Student: The target is deoxyribodipyrimidine photo-lyase: MNKPFKPDYADIEWSYNAEHFNAWCEGKTGFPIVDAAMRQLNHMGYMHNRPRMVVASFLSKDLLLDWRMGEKYFMEHLIDGDFASNNGGWGFSASVGVDPQPYFRIFNPLRQSERFDPDGDYIRQWVPELKDLDNKQIHDPYNRGAGDKAKKNGYPKPIVEHSECRERALAAYKAAVA

The starting minibinder is: SLPYILQVKIVDEHGRVYRYEQPITEADRDELAYLIRYADLDGMMDVVRRVLAERGTSLPFKKVEPDWDVEIRVVPRQ

The predicted pose of the binder on its target:
Amino acid sequence: MNKPFKPDYADIEWSYNAEHFNAWCEGKTGFPIVDAAMRQLNHMGYMHNRPRMVVASFLSKDLLLDWRMGEKYFMEHLIDGDFASNNGGWGFSASVGVDPQPYFRIFNPLRQSERFDPDGDYIRQWVPELKDLDNKQIHDPYNRGAGDKAKKNGYPKPIVEHSECRERALAAYKAAVA
Amino acid sequence: SLPYILQVKIVDEHGRVYRYEQPITEADRDELAYLIRYADLDGMMDVVRRVLAERGTSLPFKKVEPDWDVEIRVVPRQ
């Protein structure tokens, strides 16, 4: 059946967890690919396109934080940020934008990390706490046998568990349109 | 008629990629649009499984696990 009105995802009950937002901004989430990407942004005002999608999905779905906070942070830190592209890209990644065709996406940061940075070189460059880990452990140190080394070097444990956050995000999005 | 293409990409915990493209009806596209709007992943996967089965393809897994990547989208056929 035709649905003439698109639900307004502005009704999502975002978490607004300031500690999680600060961790995301500072690159201290305990998810190496997210942390590498945010530290790259903070240091040089640039982030590769794939990591942009990963950190946006992480903020809006894993942390269930209002994607507009992430959009604002990007606009404030990207050297060549384009408002129209940034707004559309964030809405798309958060699954709240107006897409003329149906599109669902939810990323596991670990799966994306392994595909984007298979050798761990990007993570080593931006997260020096992990520079001595092998290319398997570096993507998820606390779950791949390198937790003691990561803790000793000052790298935080993951601030959330992805599987739990995915379930929470799906429930929140469903509730917002009901 | 089959005016749309269903595109599915799923990556499991071992990094194995499951990628499918399947022509679908407007009704299937509309059903997926509804399920996506309501974030009903189980419903989306039920439609995906049915559509693939109608063309002789079965998924090699019974359920998408919470730690897998999921990407489901519908595009106009060319």

Tutor: All structures and binding effects here come from computer prediction, not laboratory measurement.

Student: The first step mutates the binder's valine 64 to alanine. Is it predicted to bind more poorly?

Tutor: No, comparably. Val64, in a loop, only grazes target Arg166, while Ala64 hydrogen-bonds to it through the backbone. The larger side chain seems dispensable, but the starting sequence remains the working design.

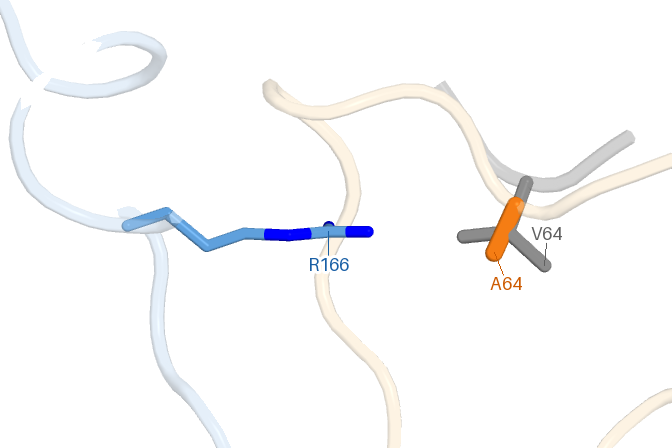
Valine 64 to alanine near target Arg166, with the old side chain gray, the new one orange and the target blue. Throughout, dashed lines are the polar contacts of just the one model drawn; the discussion ignores those that don't recur across predictions.

Student: Do leucine 41 to phenylalanine and arginine 73 to histidine together help or hinder?

Tutor: They hinder predicted binding. Position 41, in the second helix, switches from target Leu170 to Phe104, while position 73, in the third strand, still rests on target Tyr103. Binder Pro66 loses its backbone bond to target Arg166. Neither mutation can be blamed alone, and both are dropped.

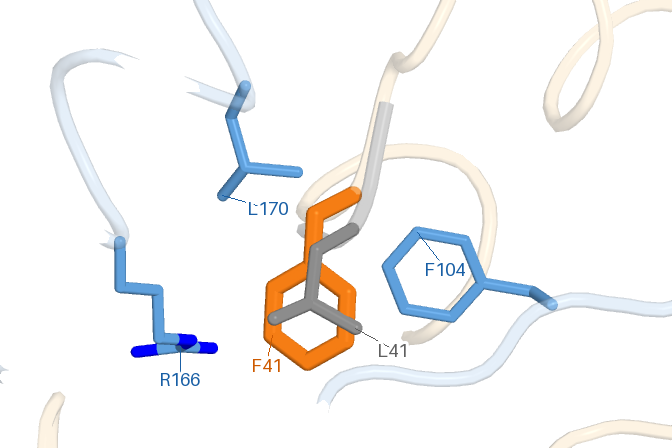
Leucine 41 to phenylalanine, with target Phe104, Arg166 and Leu170.

Student: Is glutamate 65 to tyrosine an improvement?

Tutor: No, predicted binding weakens. Glu65, in a loop, bonds to target Arg166 through its backbone, but the tyrosine variant cannot be placed reliably. A bulky ring may suit this loop poorly, so glutamate stays.

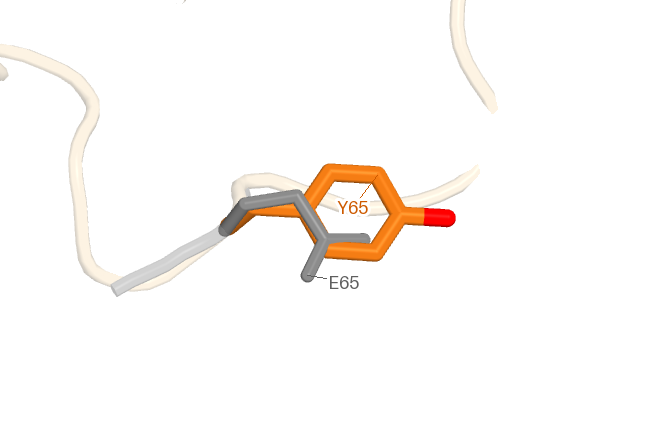
Glutamate 65 to tyrosine, with no target residue near enough to draw.

Student: Does alanine 39 to isoleucine give the target a stronger partner?

Tutor: No, a weaker one in the model. Ala39, in the loop between the helices, nestles against target Tyr173. Isoleucine leaves the binding arrangement uncertain, perhaps because its branched side chain lacks room. Alanine stays.

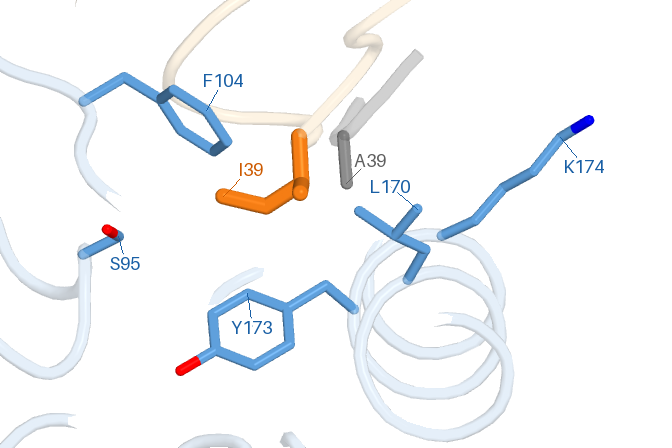
Alanine 39 to isoleucine, with target Phe104, Leu170, Tyr173 and Lys174.

Student: Would leucine 41 to glutamate bind more poorly than the working design?

Tutor: Yes, far more poorly by prediction, so it is discarded. Leucine's contact with target Leu170 gives way to an uncertain placement. Burying a charge in an oily patch is probably costly.

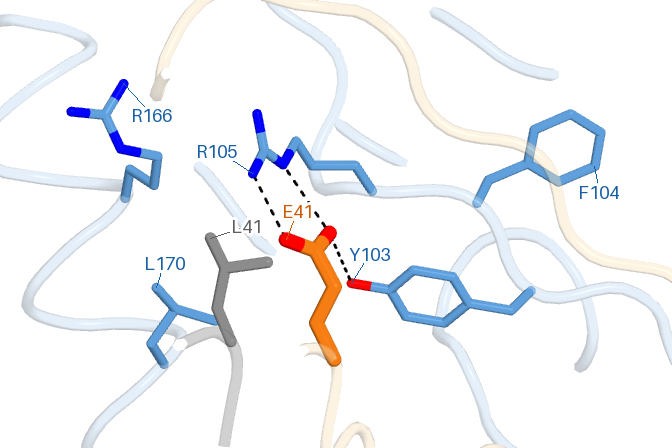
Leucine 41 to glutamate, with target Phe104, Arg166 and Leu170.

Student: Is leucine 41 to alanine a benefit or a liability?

Tutor: A large predicted liability, again with no dependable model of the complex. Alanine is nonpolar but short, suggesting that the patch by target Leu170 also needs filling. Leucine stays.

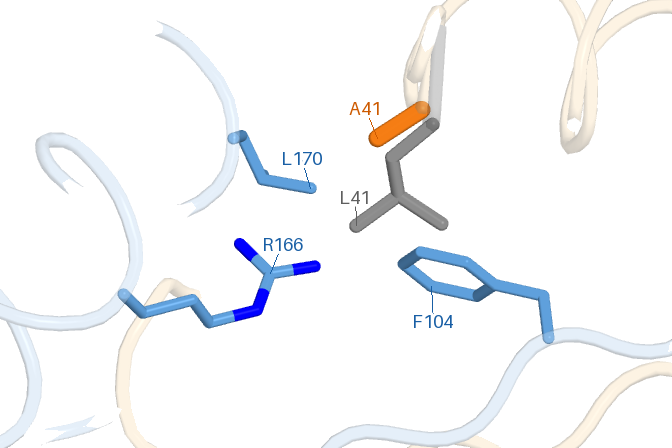
Leucine 41 to alanine, with target Phe104, Arg166 and Leu170.

Student: Does methionine 44 to glutamine improve on the working design?

Tutor: No, it is a large predicted setback. Met44, in the second helix, lies against target Phe104, whereas the glutamine variant has no trustworthy placement. The side chains are similar in length, so the polar amide is the likely problem. Methionine stays.

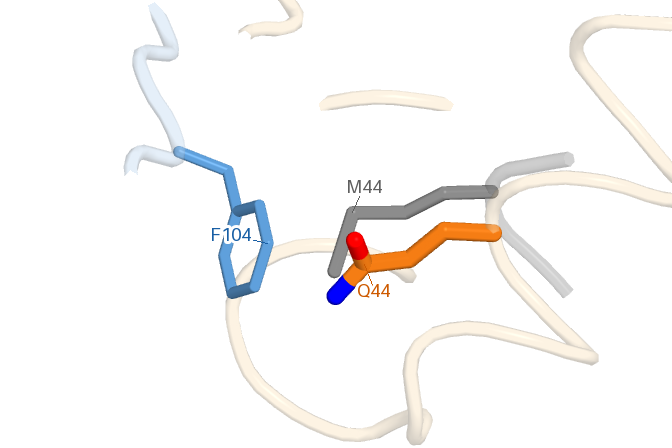
Methionine 44 to glutamine, laid onto the earlier design's pose, with target Phe104.

Student: Does isoleucine 36 to valine make a stronger partner?

Tutor: No, an equivalent one in the model. Ile36, in the first helix, touches target Pro102, Tyr103 and Phe104. Valine keeps both aromatic contacts, which apparently suffices, and binder Tyr4 and Arg29 gain contacts with target Gln101. The working design is unchanged.

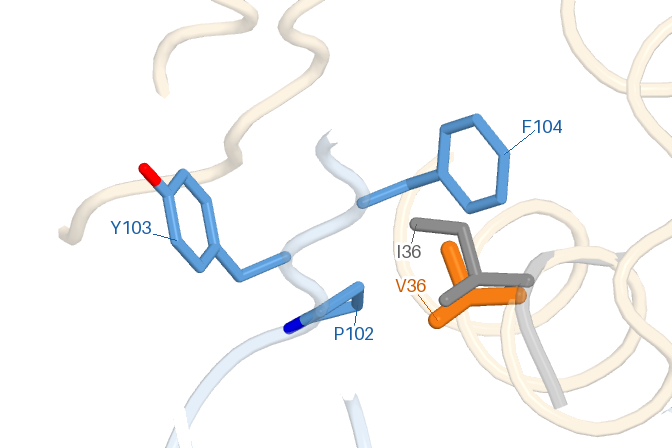
Isoleucine 36 to valine, with target Pro102, Tyr103 and Phe104.

Student: Is tyrosine 38 to threonine expected to bind more poorly?

Tutor: No, more strongly, and it becomes the working design. Tyr38, in the first helix, leans on target Val177, while threonine only brushes Val177 and Lys174. Binder Ala39 now reaches that lysine, and binder Arg29 moves its hydrogen bond from target Pro100 to Gln101. Removing the ring may let the neighboring loop settle better.

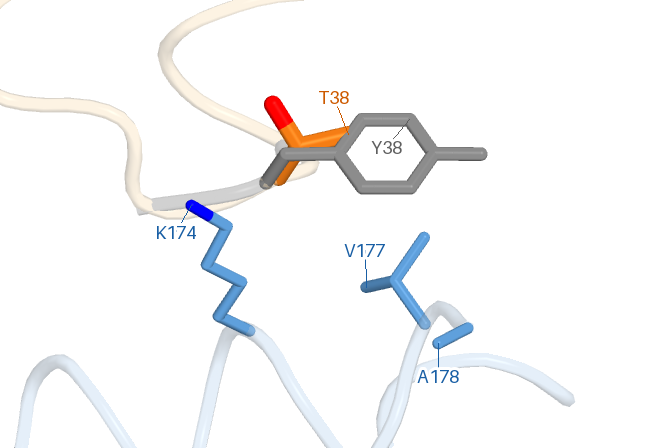
Tyrosine 38 to threonine, with target Lys174, Val177 and Ala178.

Student: Does valine 70 to isoleucine help or hurt?

Tutor: Neither, by prediction. This third-strand position keeps its backbone bond to target Ile106 but loses its contact with Phe104. Strand pairing may be what preserves the fit. The mutation is not adopted here.

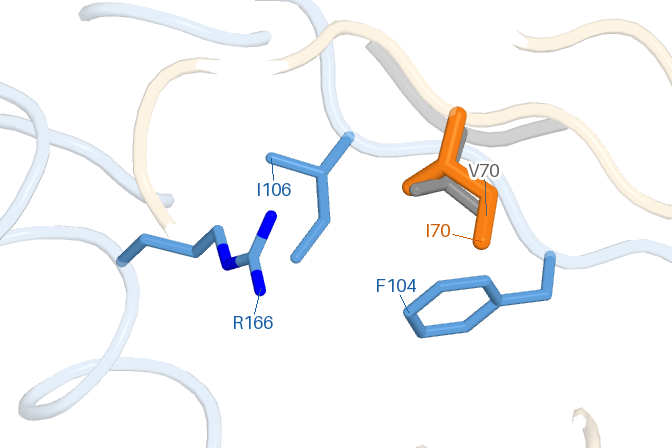
Valine 70 to isoleucine, with target Phe104, Ile106 and Arg166.

Student: Are proline 66 to serine and aspartate 69 to serine together an improvement?

Tutor: No, predicted binding falls sharply. Ser66 keeps proline's loop contacts and adds a hydrogen bond to target Ser163. Asp69, in the third strand, touches target Phe107, Asn108 and Arg111 and hydrogen-bonds to Asn108 and Gln112; Ser69 keeps only the bond to Asn108's backbone. Those losses or a floppier loop could be responsible. Both mutations are dropped.

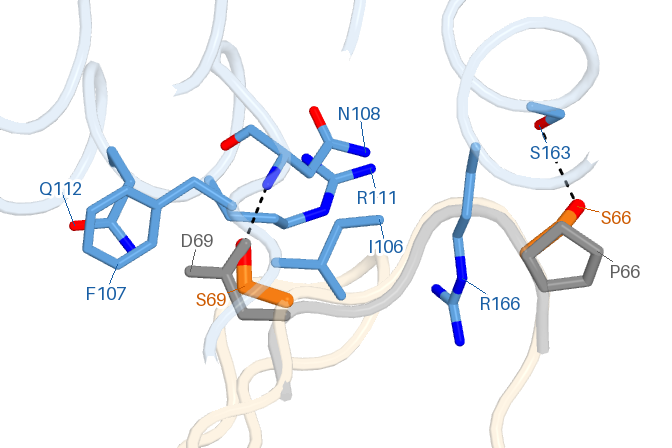
Proline 66 and aspartate 69 to serine, with target Phe107, Asn108, Arg111, Gln112, Ser163 and Arg166.

Student: Does glutamate 65 to glycine give the target a stronger partner?

Tutor: Yes, a stronger one in the model, and it joins the working design. Glycine keeps the backbone bond to target Arg166, while binder Trp68 loses its own. The contacts don't explain the gain. Given tyrosine's result here, the loop may prefer a small, flexible residue.

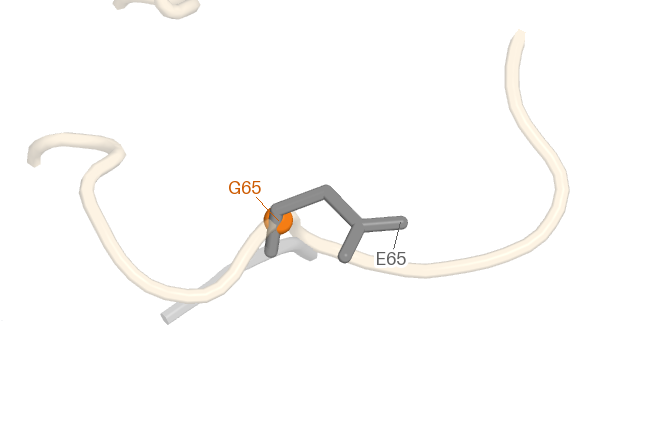
Glutamate 65 to glycine, with no target residue near enough to draw.

Student: Do arginine 37 to tyrosine and proline 76 to threonine together weaken binding?

Tutor: Yes, the model says so, and neither is kept. Arg37, in the first helix, makes only glancing contacts, whereas tyrosine meets target Phe5, Pro7 and Val177 and bonds through its backbone to Tyr9. Position 76, in the third strand, trades packing on target Gln101 for a hydrogen bond, while binder Arg29 loses its bond there. Added contacts need not help, and the two effects cannot be separated.

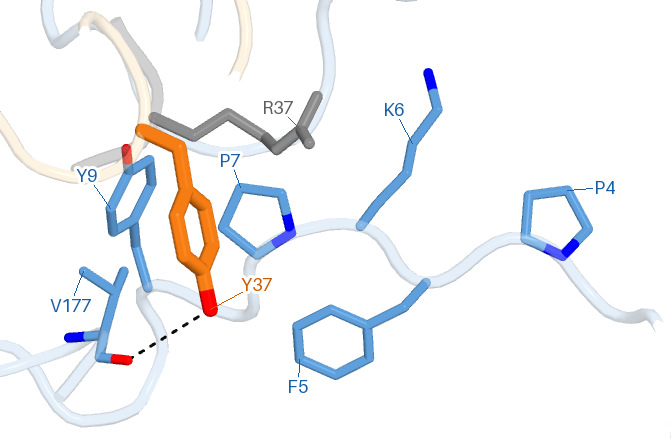
Arginine 37 to tyrosine, with target Phe5, Pro7, Tyr9 and Val177.

Student: Is arginine 37 to lysine a gain or a liability?

Tutor: Neither; it is predicted to be neutral. Lysine keeps the positive charge and touches target Val177, and the backbones of binder residues 36 and 37 bond to target Tyr9. These additions seem to count for little, so arginine stays.

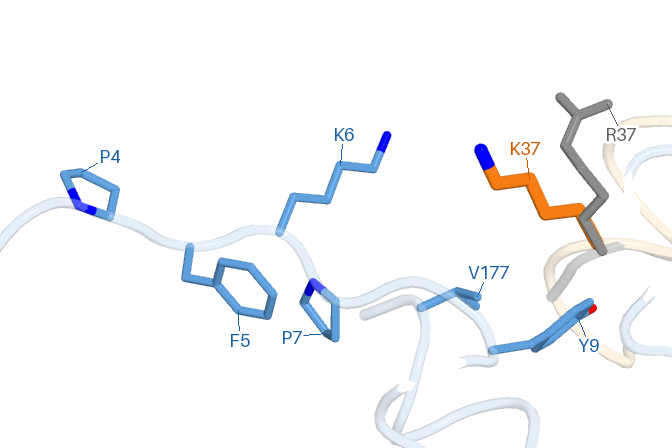
Arginine 37 to lysine, with target Phe5, Pro7, Tyr9 and Val177.

Student: Is isoleucine 72 to leucine an improvement?

Tutor: No, predicted binding is on par. Leucine loses the side-chain contact with target Phe104 but keeps the backbone bond to it, again suggesting that the third strand relies on its pairing. Isoleucine stays.

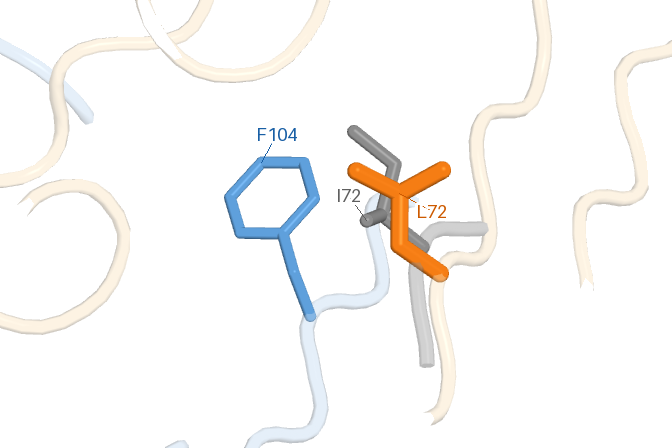
Isoleucine 72 to leucine, with target Phe104.

Student: Does leucine 41 to threonine make a stronger partner?

Tutor: No, a far weaker one by prediction. Both residues touch target Phe104 and Leu170, but binder Ala39 loses contact with target Tyr173. Threonine is smaller and more polar, so it probably fills the patch poorly. Leucine stays.

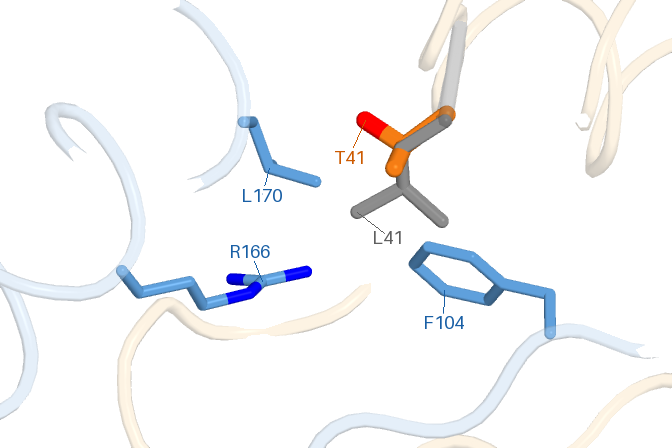
Leucine 41 to threonine, with target Phe104, Arg166 and Leu170.

Student: Would valine 74 to tyrosine bind more poorly?

Tutor: Yes, much more poorly in the model. Tyrosine still touches target Pro102 but loses valine's backbone bond to it. Binder Arg29 and Ala33 also lose that proline, and Arg29 its bond to target Gln101. The ring may pry this end of the third strand away, so valine stays.

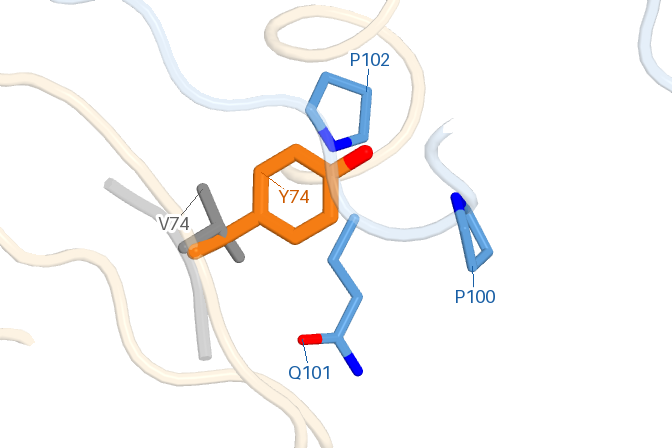
Valine 74 to tyrosine, with target Pro100, Gln101 and Pro102.

Student: Do isoleucine 10 to leucine and valine 70 to isoleucine together help or hinder?

Tutor: They improve predicted binding, and both are kept. Position 10, in the first strand, has no lasting target contact either way. Ile70 retains valine's contacts with target Phe104 and Ile106 and adds Arg166. Binder Asp69 packs against target Gln112, while binder Pro66 leaves target Ser163. Ile70 alone was neutral in an earlier design and Leu10 is untested alone, so the credit goes to the pair.

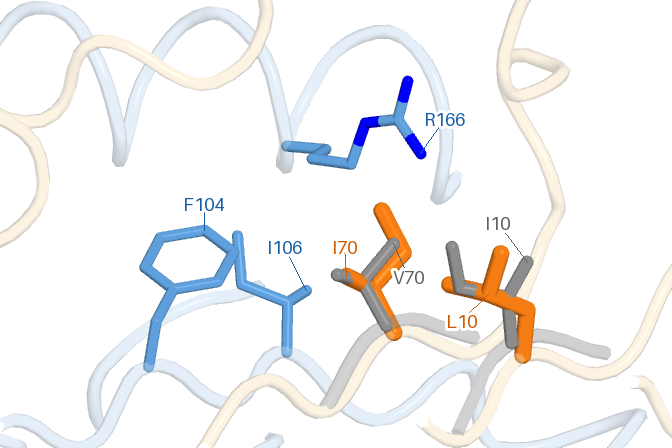
Valine 70 to isoleucine and isoleucine 10 to leucine, with target Phe104, Ile106 and Arg166.

Student: Which design is best overall?

Tutor: This last one, carrying Leu10, Thr38, Gly65 and Ile70. It is predicted to bind far better than the start, with a confidently modelled interface: SLPYILQVKLVDEHGRVYRYEQPITEADRDELAYLIRTADLDGMMDVVRRVLAERGTSLPFKKVGPDWDIEIRVVPRQ

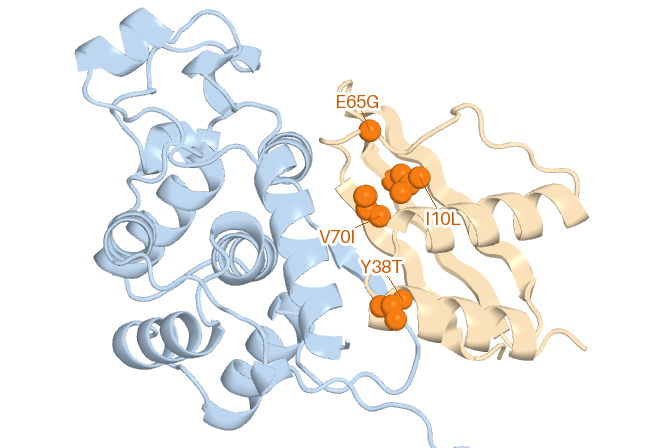
The final complex, with the target pale blue, the binder pale orange and the changed side chains as orange spheres.

Student: What does this target want from a binder?

Tutor: The predictions favor a strand whose backbone pairs with target Ile106, Phe104 and Pro102 through binder positions 70, 72 and 74. Aliphatic side chains suit these positions, with some latitude at 70 and 72. Nonpolar Leu41, Met44 and isoleucine or valine at 36 cover target Phe104, while Asp69 hydrogen-bonds to target Asn108 and Gln112.

Around that core, the models prefer small residues: threonine at 38, alanine at 39 and glycine at 65. They disfavor shrinking position 41, making 41 or 44 polar, adding bulk at 39, 65 or 74, and replacing both Pro66 and Asp69 with serine.